# Shaping a nanobody against TsaE

A methionine, greasy and flexible among charged lysines, is the most distinctive residue on this stretch of TsaE, a bacterial protein involved in threonylcarbamoyladenosine modification of tRNA. Our binder is a nanobody of 112 residues.

Target sequence: MNLTYTFESIDQIAQQLIDKIKQEPLPILFEGEMGAGKTTLIKAMVKALDSLDRVSSPTFSLVNEYHSPSGPIFHFDFYRINQEEEAYDIGFEEYLNQDSWCFIEWPQKITNLLPKKHYLIKIMKKNEFSRVLILNKKQLNMVK

Starting nanobody: EVQLVESGGGLVQAGGSLRLSCVASGITIRDHDMAWYRQPPGNERDWVATIDDEEPFYADSVKGRFTVSRDNAKNTLYLQMNSLEPEDTATYYCWDFDDNIWGQGTLVTVSS

Predicted complex (target, then binder):
């Protein structure tokens, strides 16, 4: 599905995304250029999960944990890693095996570690003040 | 180096059809998410359509009239535009989402 939003409507869009995804929970990958608004959307989605925690991008720590009534939320940002092994070393796969929300920025940095089933949210600039997001459910081909 | 070259624009009467092509080099188009944008005269660039893993997505203004597709053998992205309206007049751009690379555009003019 695709949705258009602004800063004023982002909370409504975030609630729509959460309501859709909770029907079949999977890790959520976020793609978009620098400054597309990935962390801003994640902040709105964490708020939609009734978390009171302050959301920021974990570019140096690689992962932040937020608390919600629905369980823990793990927010990853792989922008600064040089090798996929860095994600493996923080136990990325163990986070995926928990009954938790996983929000993953810059997933293209860890292509070989990505969960086979996931949601992909692509954020694109529509114009200066609005964004288009595309939500897709993905199954990675692990042929050979 | 990645390059995208659009073609197929021109003058067409309202109600007519055009097919735009975007030939890619430096990438294998099958492996990339691709989009079409348009910039009406004097206005900002606006999203038209995206193809993501063979699944198309459309702006409401073009849904049902436009079709995005690709031919992997020719490394080419297409936009089939039917039932054209004067409001569709714009420069149309091909965009590679993964590399953030734009083509130079092709002008479509729809006369009433």
């Amino acid at each position: 599905m695709n949705l258009t939003y602004t800063f004023e409507s982002i909370d409504q869009i975030a609630q729509q995304l959460i309501d859709k995804i909770k029907q079949e929970p999977l890790p959520i990958l976020f793609e978009g250029e620098m400054g597309a608004g990935k962390t801003t959307l994640i902040k709105a989605m964490v708020k939609a999960l009734d978390s009171l925690d302050r959301v920021s991008s974990p570019t140096f720590s690689l992962v932040n944990e937020y608390h919600s009534p629905s369980g823990p939320i793990f927010h990853f940002d792989f922008y600064r890693i040089n090798q996929e092994e860095e994600a493996y070393d923080i136990g990325f796969e163990e986070y995926l095996n928990q009954d938790s929300w996983c929000f993953i920025e810059w997933p293209q940095k860890i292509t070989n570690l990505l969960p086979k089933k996931h949601y992909l949210i692509k954020i694109m600039k529509k114009n200066e003040f609005s964004r288009v997001l595309i939500l897709n459910k993905k199954q990675l081909n692990m042929v050979k | 180096e990645v390059q995208l070259v659009e073609s197929g624009g021109g003058l067409v009467q309202a109600g007519g059809s055009l097919r735009l092509s975007c030939v890619a080099s430096g990438i294998t188009i099958r492996d990339h998410d691709m989009a079409w944008y348009r910039q009406p005269p004097g206005n900002e660039r606006d999203w038209v359509a995206t193809i993501d893993d063979e699944e198309p997505f459309y702006a409401d203004s073009v849904k049902g009239r436009f079709t995005v597709s690709r031919d992997n053998a020719k490394n080419t992205l297409y936009l089939q535009m039917n039932s054209l309206e004067p409001e569709d007049t714009a420069t149309y751009y091909c965009w590679d989402f993964d590399d953030n690379i734009w083509g130079q555009g092709t002008l479509v003019t729809v006369s009433s």

Every structure and every change in binding here is computed, and none is measured. Numbering runs sequentially along each chain, with no antibody scheme. Each mutant is made from the best design so far, called the reference, and compared with it. We begin with a nanobody that has no reliably modelled position on the target.

## Phe97Lys

As long as Phe97Lys is included, the binder is predicted to underperform the reference. A flexible cation replaces an aromatic ring in CDR3, but neither version docks convincingly, so contacts cannot tell us why. Phe97 stays.

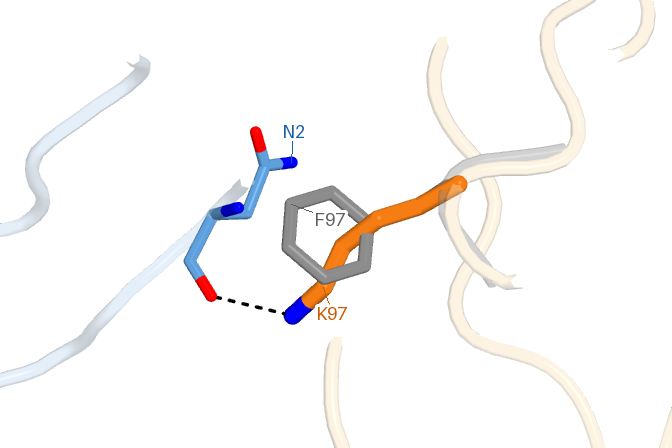
Phe97Lys near target Asn2, with the old binder laid onto the new pose; in all close-ups the old side chain is gray, the new one orange and target residues blue. Each close-up shows one of several predicted models, with close polar atoms joined by dashes; the discussion ignores those that don't recur across predictions.

## Asp52Tyr

Relative to the reference, Asp52Tyr weakens the predicted interaction. This CDR2 mutation trades a small acid for a bulky ring. The placement remains uncertain, leaving the loss unexplained, and Asp52 stays.

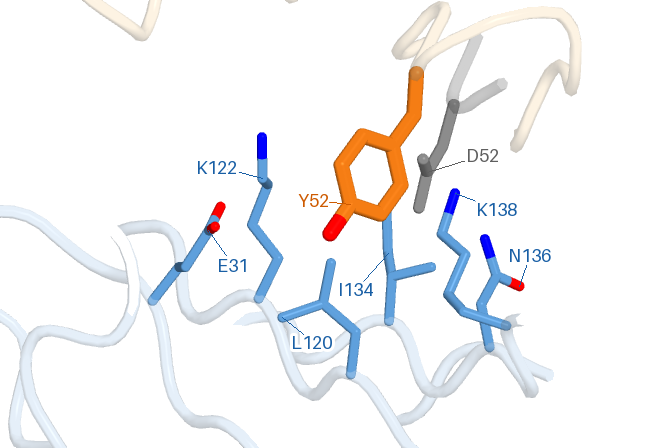
Asp52Tyr with target Glu31, Leu120, Lys122, Ile134, Asn136 and Lys138.

## Asp33Glu

Versus the reference, the Asp33Glu mutant is predicted to be the weaker binder. The CDR1 side chain keeps its charge and grows by one methylene. Again there is no dependable interface to interpret, and the mutation is dropped.

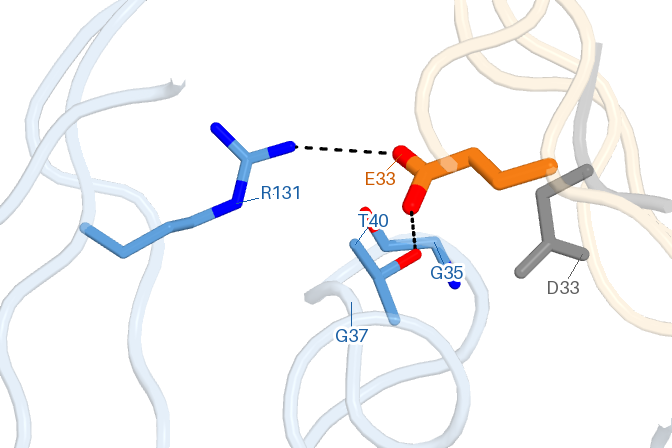
Asp33Glu with target Gly35, Gly37, Thr40 and Arg131, the old binder laid onto the new pose.

## Phe57Ile

With Phe57Ile, the binder is expected to fall short of the reference. A branched aliphatic group replaces the CDR2 ring without settling the nanobody on the target, so we keep Phe57.

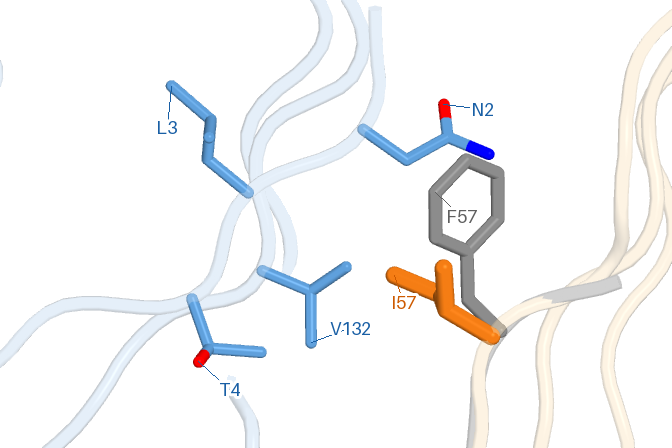
Phe57Ile with target Asn2, Leu3, Thr4 and Val132, the old binder laid onto the new pose.

## Phe57Trp

Phe57Trp makes the computed interaction weaker than that of the reference. The larger ring offers more surface, yet still yields no trustworthy complex. The starting design remains the reference.

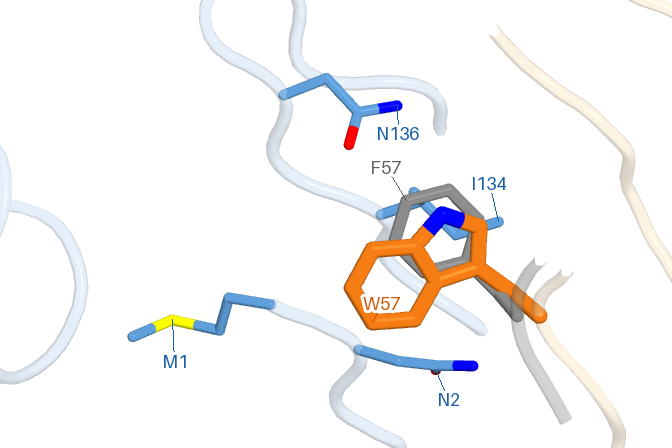
Phe57Trp with target Met1, Asn2, Ile134 and Asn136.

## Phe57His

The Phe57His mutant is predicted to be a stronger binder than the reference. Where phenylalanine gives no clear docking, His57 now rests against target Met1, Asn2 and Ile134. This patch mixes hydrophobic side chains with an amide, so a compact, polar ring plausibly suits it better than Phe, Ile or Trp. This mutant becomes the reference.

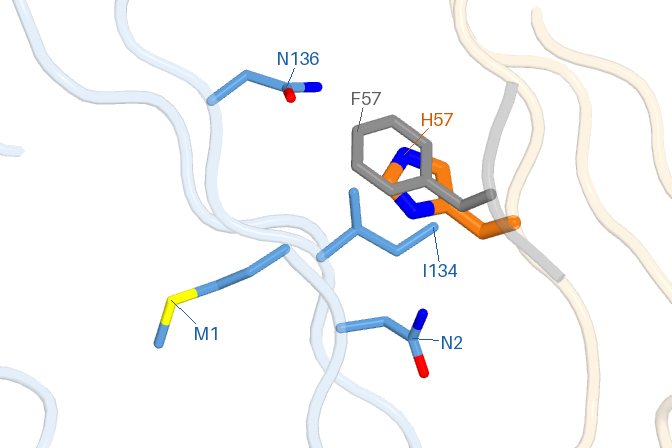
Phe57His with target Met1, Asn2, Ile134 and Asn136.

## Tyr58Phe

With Tyr58Phe, the binder is expected to track the reference closely. Either CDR2 ring only grazes target Asn2, which suggests that the hydroxyl contributes little. Elsewhere, binder Asp33 stops packing against target Lys122, and binder Phe97 against target Gly32, at no evident cost. Tyr58 stays.

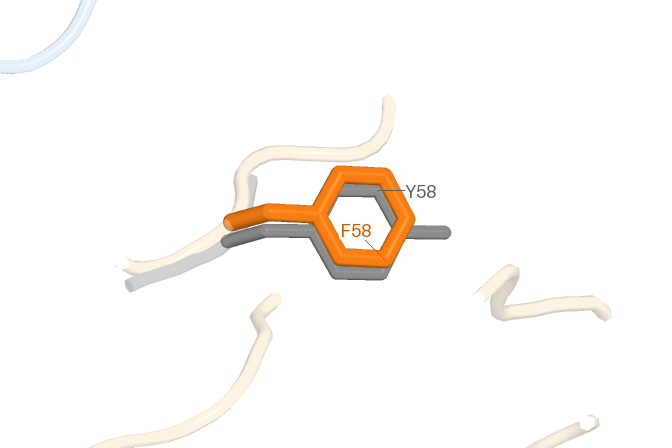
Tyr58Phe, with no target residue close enough to draw.

## Phe97Trp

Relative to the reference, Phe97Trp weakens the modelled interaction. Binder Phe97 lies against target Glu31, Gly32, Lys122 and Met124, whereas the tryptophan mutant has no reliable placement. The site may be too confined for a fused ring, and Phe97 stays.

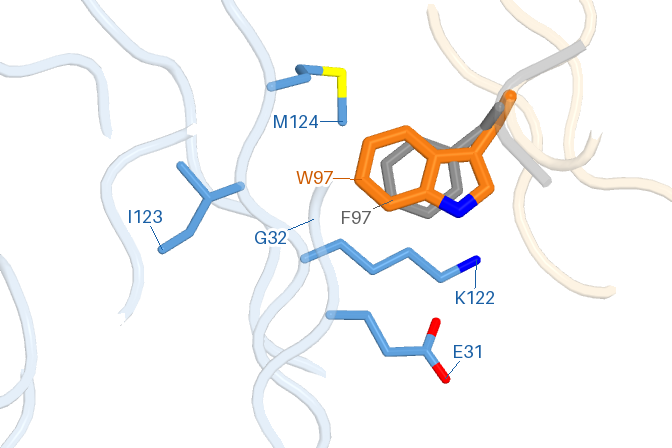
Phe97Trp with target Glu31, Gly32, Lys122, Ile123 and Met124.

## Phe97Arg

Versus the reference, the Phe97Arg mutant is predicted to be a much weaker binder. The ring's contacts give way to an uncertain complex. Arginine might seem a good partner for target Glu31, but it would also bring charge beside target Lys122 and Met124, where a nonpolar face probably fits better. It is discarded.

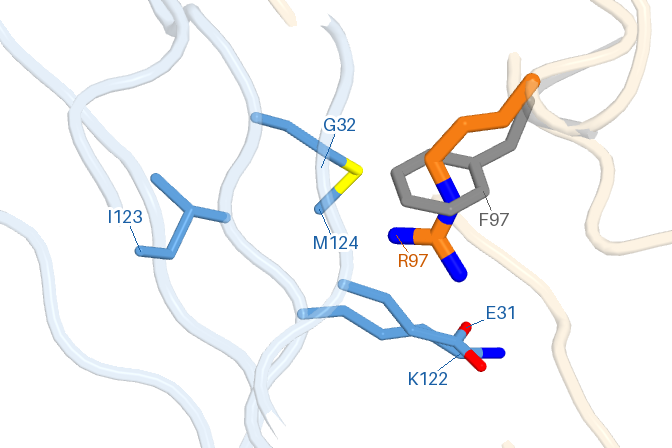
Phe97Arg laid onto the earlier design's pose, with target Glu31, Gly32, Lys122, Ile123 and Met124.

## Asp52Thr

As long as Asp52Thr is included, the binder is predicted to outbind the reference. Asp52 packs against target Lys122, forms salt bridges with Lys122 and Lys138, and hydrogen bonds to Asn136. Thr52 keeps only the hydrogen bond, while binder Asp98 picks up a salt bridge with Lys122.

Notice that giving up salt bridges can pay. Burying a carboxylate means stripping away its water, and a small neutral residue may avoid that cost without the bulk of tyrosine. Thr52 joins His57 in the reference.

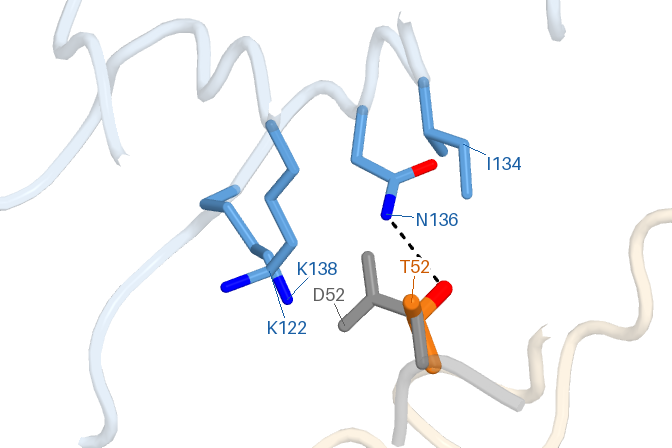
Asp52Thr with target Lys122, Ile134, Asn136 and Lys138.

## Phe97Asp

Relative to the reference, Phe97Asp makes the predicted interaction far weaker. The packing on target Glu31, Gly32, Lys122 and Met124 is replaced by no dependable docking at all. A short acid presumably covers the methionine poorly and may be repelled by Glu31. We keep Phe97.

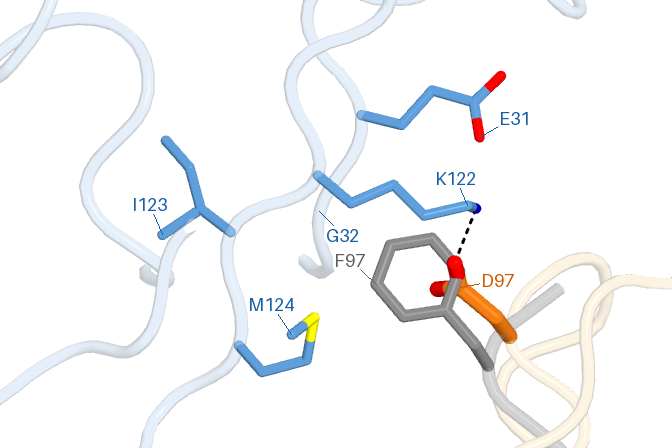
Phe97Asp with target Glu31, Gly32, Lys122, Ile123 and Met124.

## His57Phe

The His57Phe mutant, which restores the original ring, is predicted to bind more weakly than the reference. Phenylalanine still contacts target Asn2 and Ile134, but exchanges Met1 for Val132. Meanwhile, binder framework residue Glu44 loses its packing on target Asn127 and Glu128 and its hydrogen bond to the Glu128 backbone. Histidine may therefore help seat the whole nanobody, and it stays.

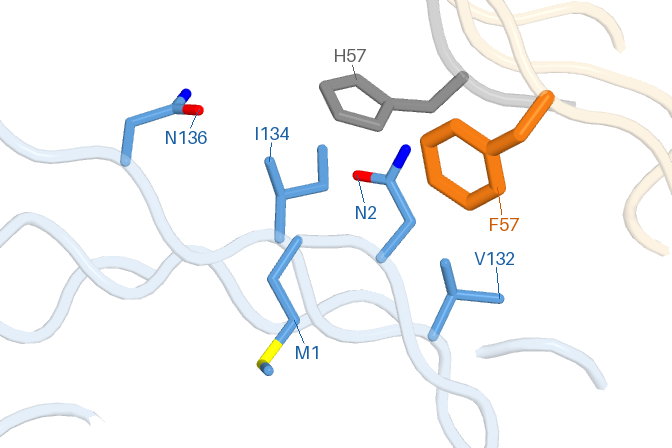
His57Phe with target Met1, Asn2, Val132, Ile134 and Asn136.

## Asp33Thr

With Asp33Thr, the binder is expected to outbind the reference by a wide margin. Asp33 packs and forms a salt bridge with target Lys122, but also sits near the negative charge of target Glu31. Thr33 keeps the packing and hydrogen bonds to the lysine instead.

Relief of that repulsion is the likely benefit, and glutamate would not have offered it. The gain comes even though binder Asp98 also loses its salt bridge with Lys122. Thr33 is carried forward.

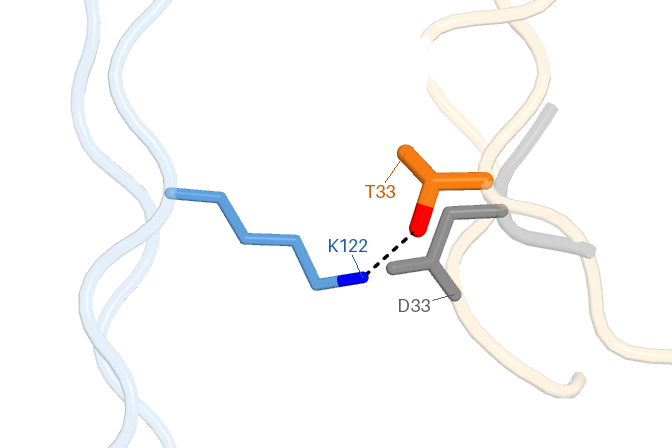
Asp33Thr with target Lys122.

## Asp98Gln

Relative to the reference, Asp98Gln greatly weakens the computed interaction. Asp98, in CDR3, also lies near the like charge of target Glu31, yet with neutral glutamine the complex is no longer reliably placed. The contacts do not explain this; perhaps the aspartate shapes the loop bearing Phe97. Asp98 stays.

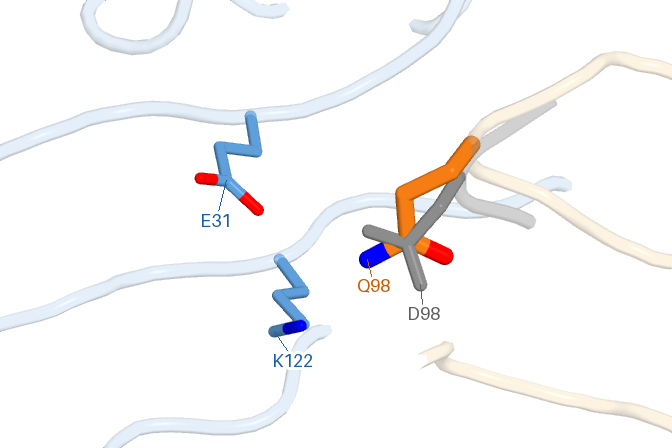
Asp98Gln laid onto the earlier design's pose, with target Glu31 and Lys122.

## Met34Leu/Asp99Leu

Versus the reference, the Met34Leu/Asp99Leu mutant is predicted to be the stronger binder. Neither position, in CDR1 and CDR3 respectively, touches the target consistently before or after. Binder Glu54 gains packing on target Asn136, hinting at an indirect adjustment. We cannot credit either mutation alone, and both enter the reference.

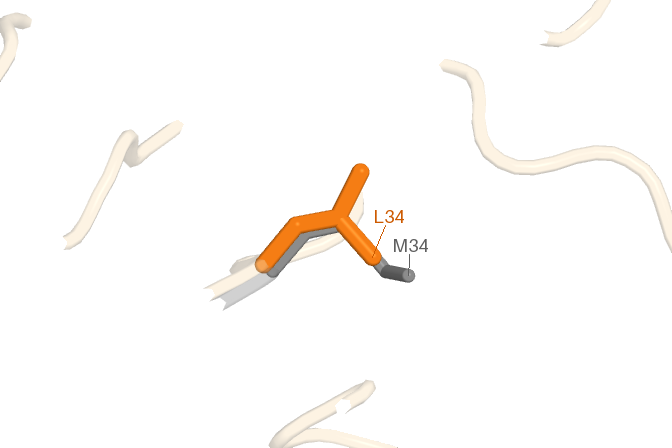
Met34Leu, with no target residue close enough to draw.

## Phe97Leu

With Phe97Leu, the binder is predicted to fall far below the reference. Leucine still packs against target Met124 but loses Glu31, Gly32 and Lys122. Hydrophobicity alone seems insufficient: a flat ring of the right size appears necessary to span this patch. Phe97 stays.

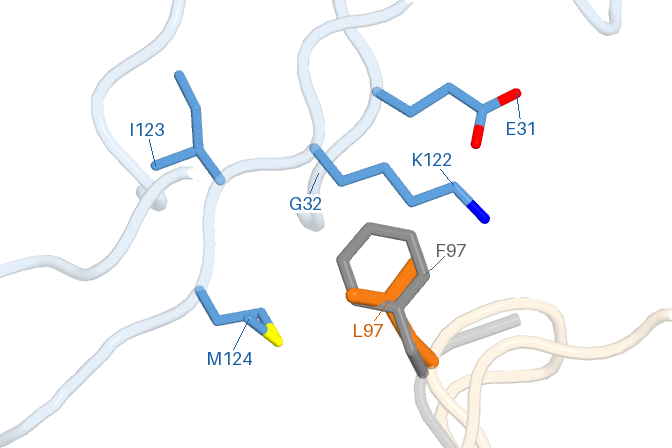
Phe97Leu with target Glu31, Gly32, Lys122, Ile123 and Met124.

## The final design

The best design overall is Asp33Thr/Met34Leu/Asp52Thr/Phe57His/Asp99Leu. It is predicted to bind far better than the starting nanobody, with a confidently modelled interface.

Final nanobody: EVQLVESGGGLVQAGGSLRLSCVASGITIRDHTLAWYRQPPGNERDWVATITDEEPHYADSVKGRFTVSRDNAKNTLYLQMNSLEPEDTATYYCWDFDLNIWGQGTLVTVSS

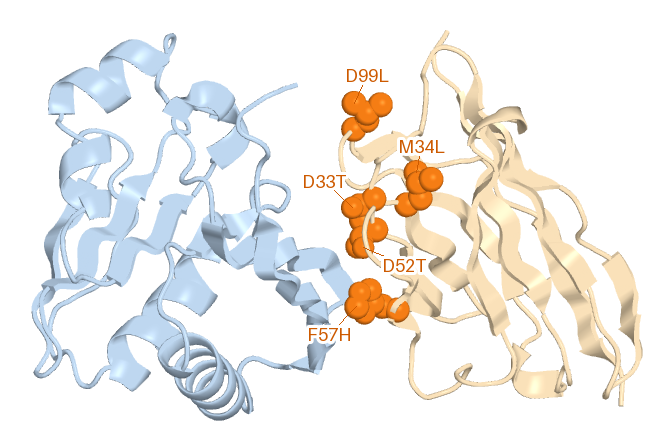
The whole final complex, with the target pale blue, the binder pale orange and side chains that differ from the start as orange spheres.

## What TsaE wants from a binder

The predictions favor phenylalanine at binder position 97, spanning target Glu31, Gly32, Lys122 and Met124, with binder Trp95 and Thr50 also covering the methionine. At position 57 they favor histidine, which in the final model packs against target Met1, Asn2 and Ile134 and hydrogen bonds to Asn2. Positions 33 and 52 do best with small, neutral, polar side chains: Thr33 engages target Lys122, and Thr52 ends up against target Ile134. The leucines at 34 and 99 are favored as a pair.

Other modelled contacts are untested by mutation. Binder Asp53 and Glu54 form salt bridges with target Lys138, and binder Asn100 hydrogen bonds to target Glu33. In the framework, Asp46 pairs with target Lys126, Tyr37 and Trp47 bond to the target backbone at Lys125 and Lys126 respectively, and Glu44 meets target Asn127 and Glu128.

The predictions argue against charged, larger or aliphatic replacements for Phe97, purely hydrophobic residues or tryptophan at 57, acids at 33, and aspartate or tyrosine at 52. They also favor keeping Asp98 over glutamine, a reminder that an apparent charge clash is not always worth removing.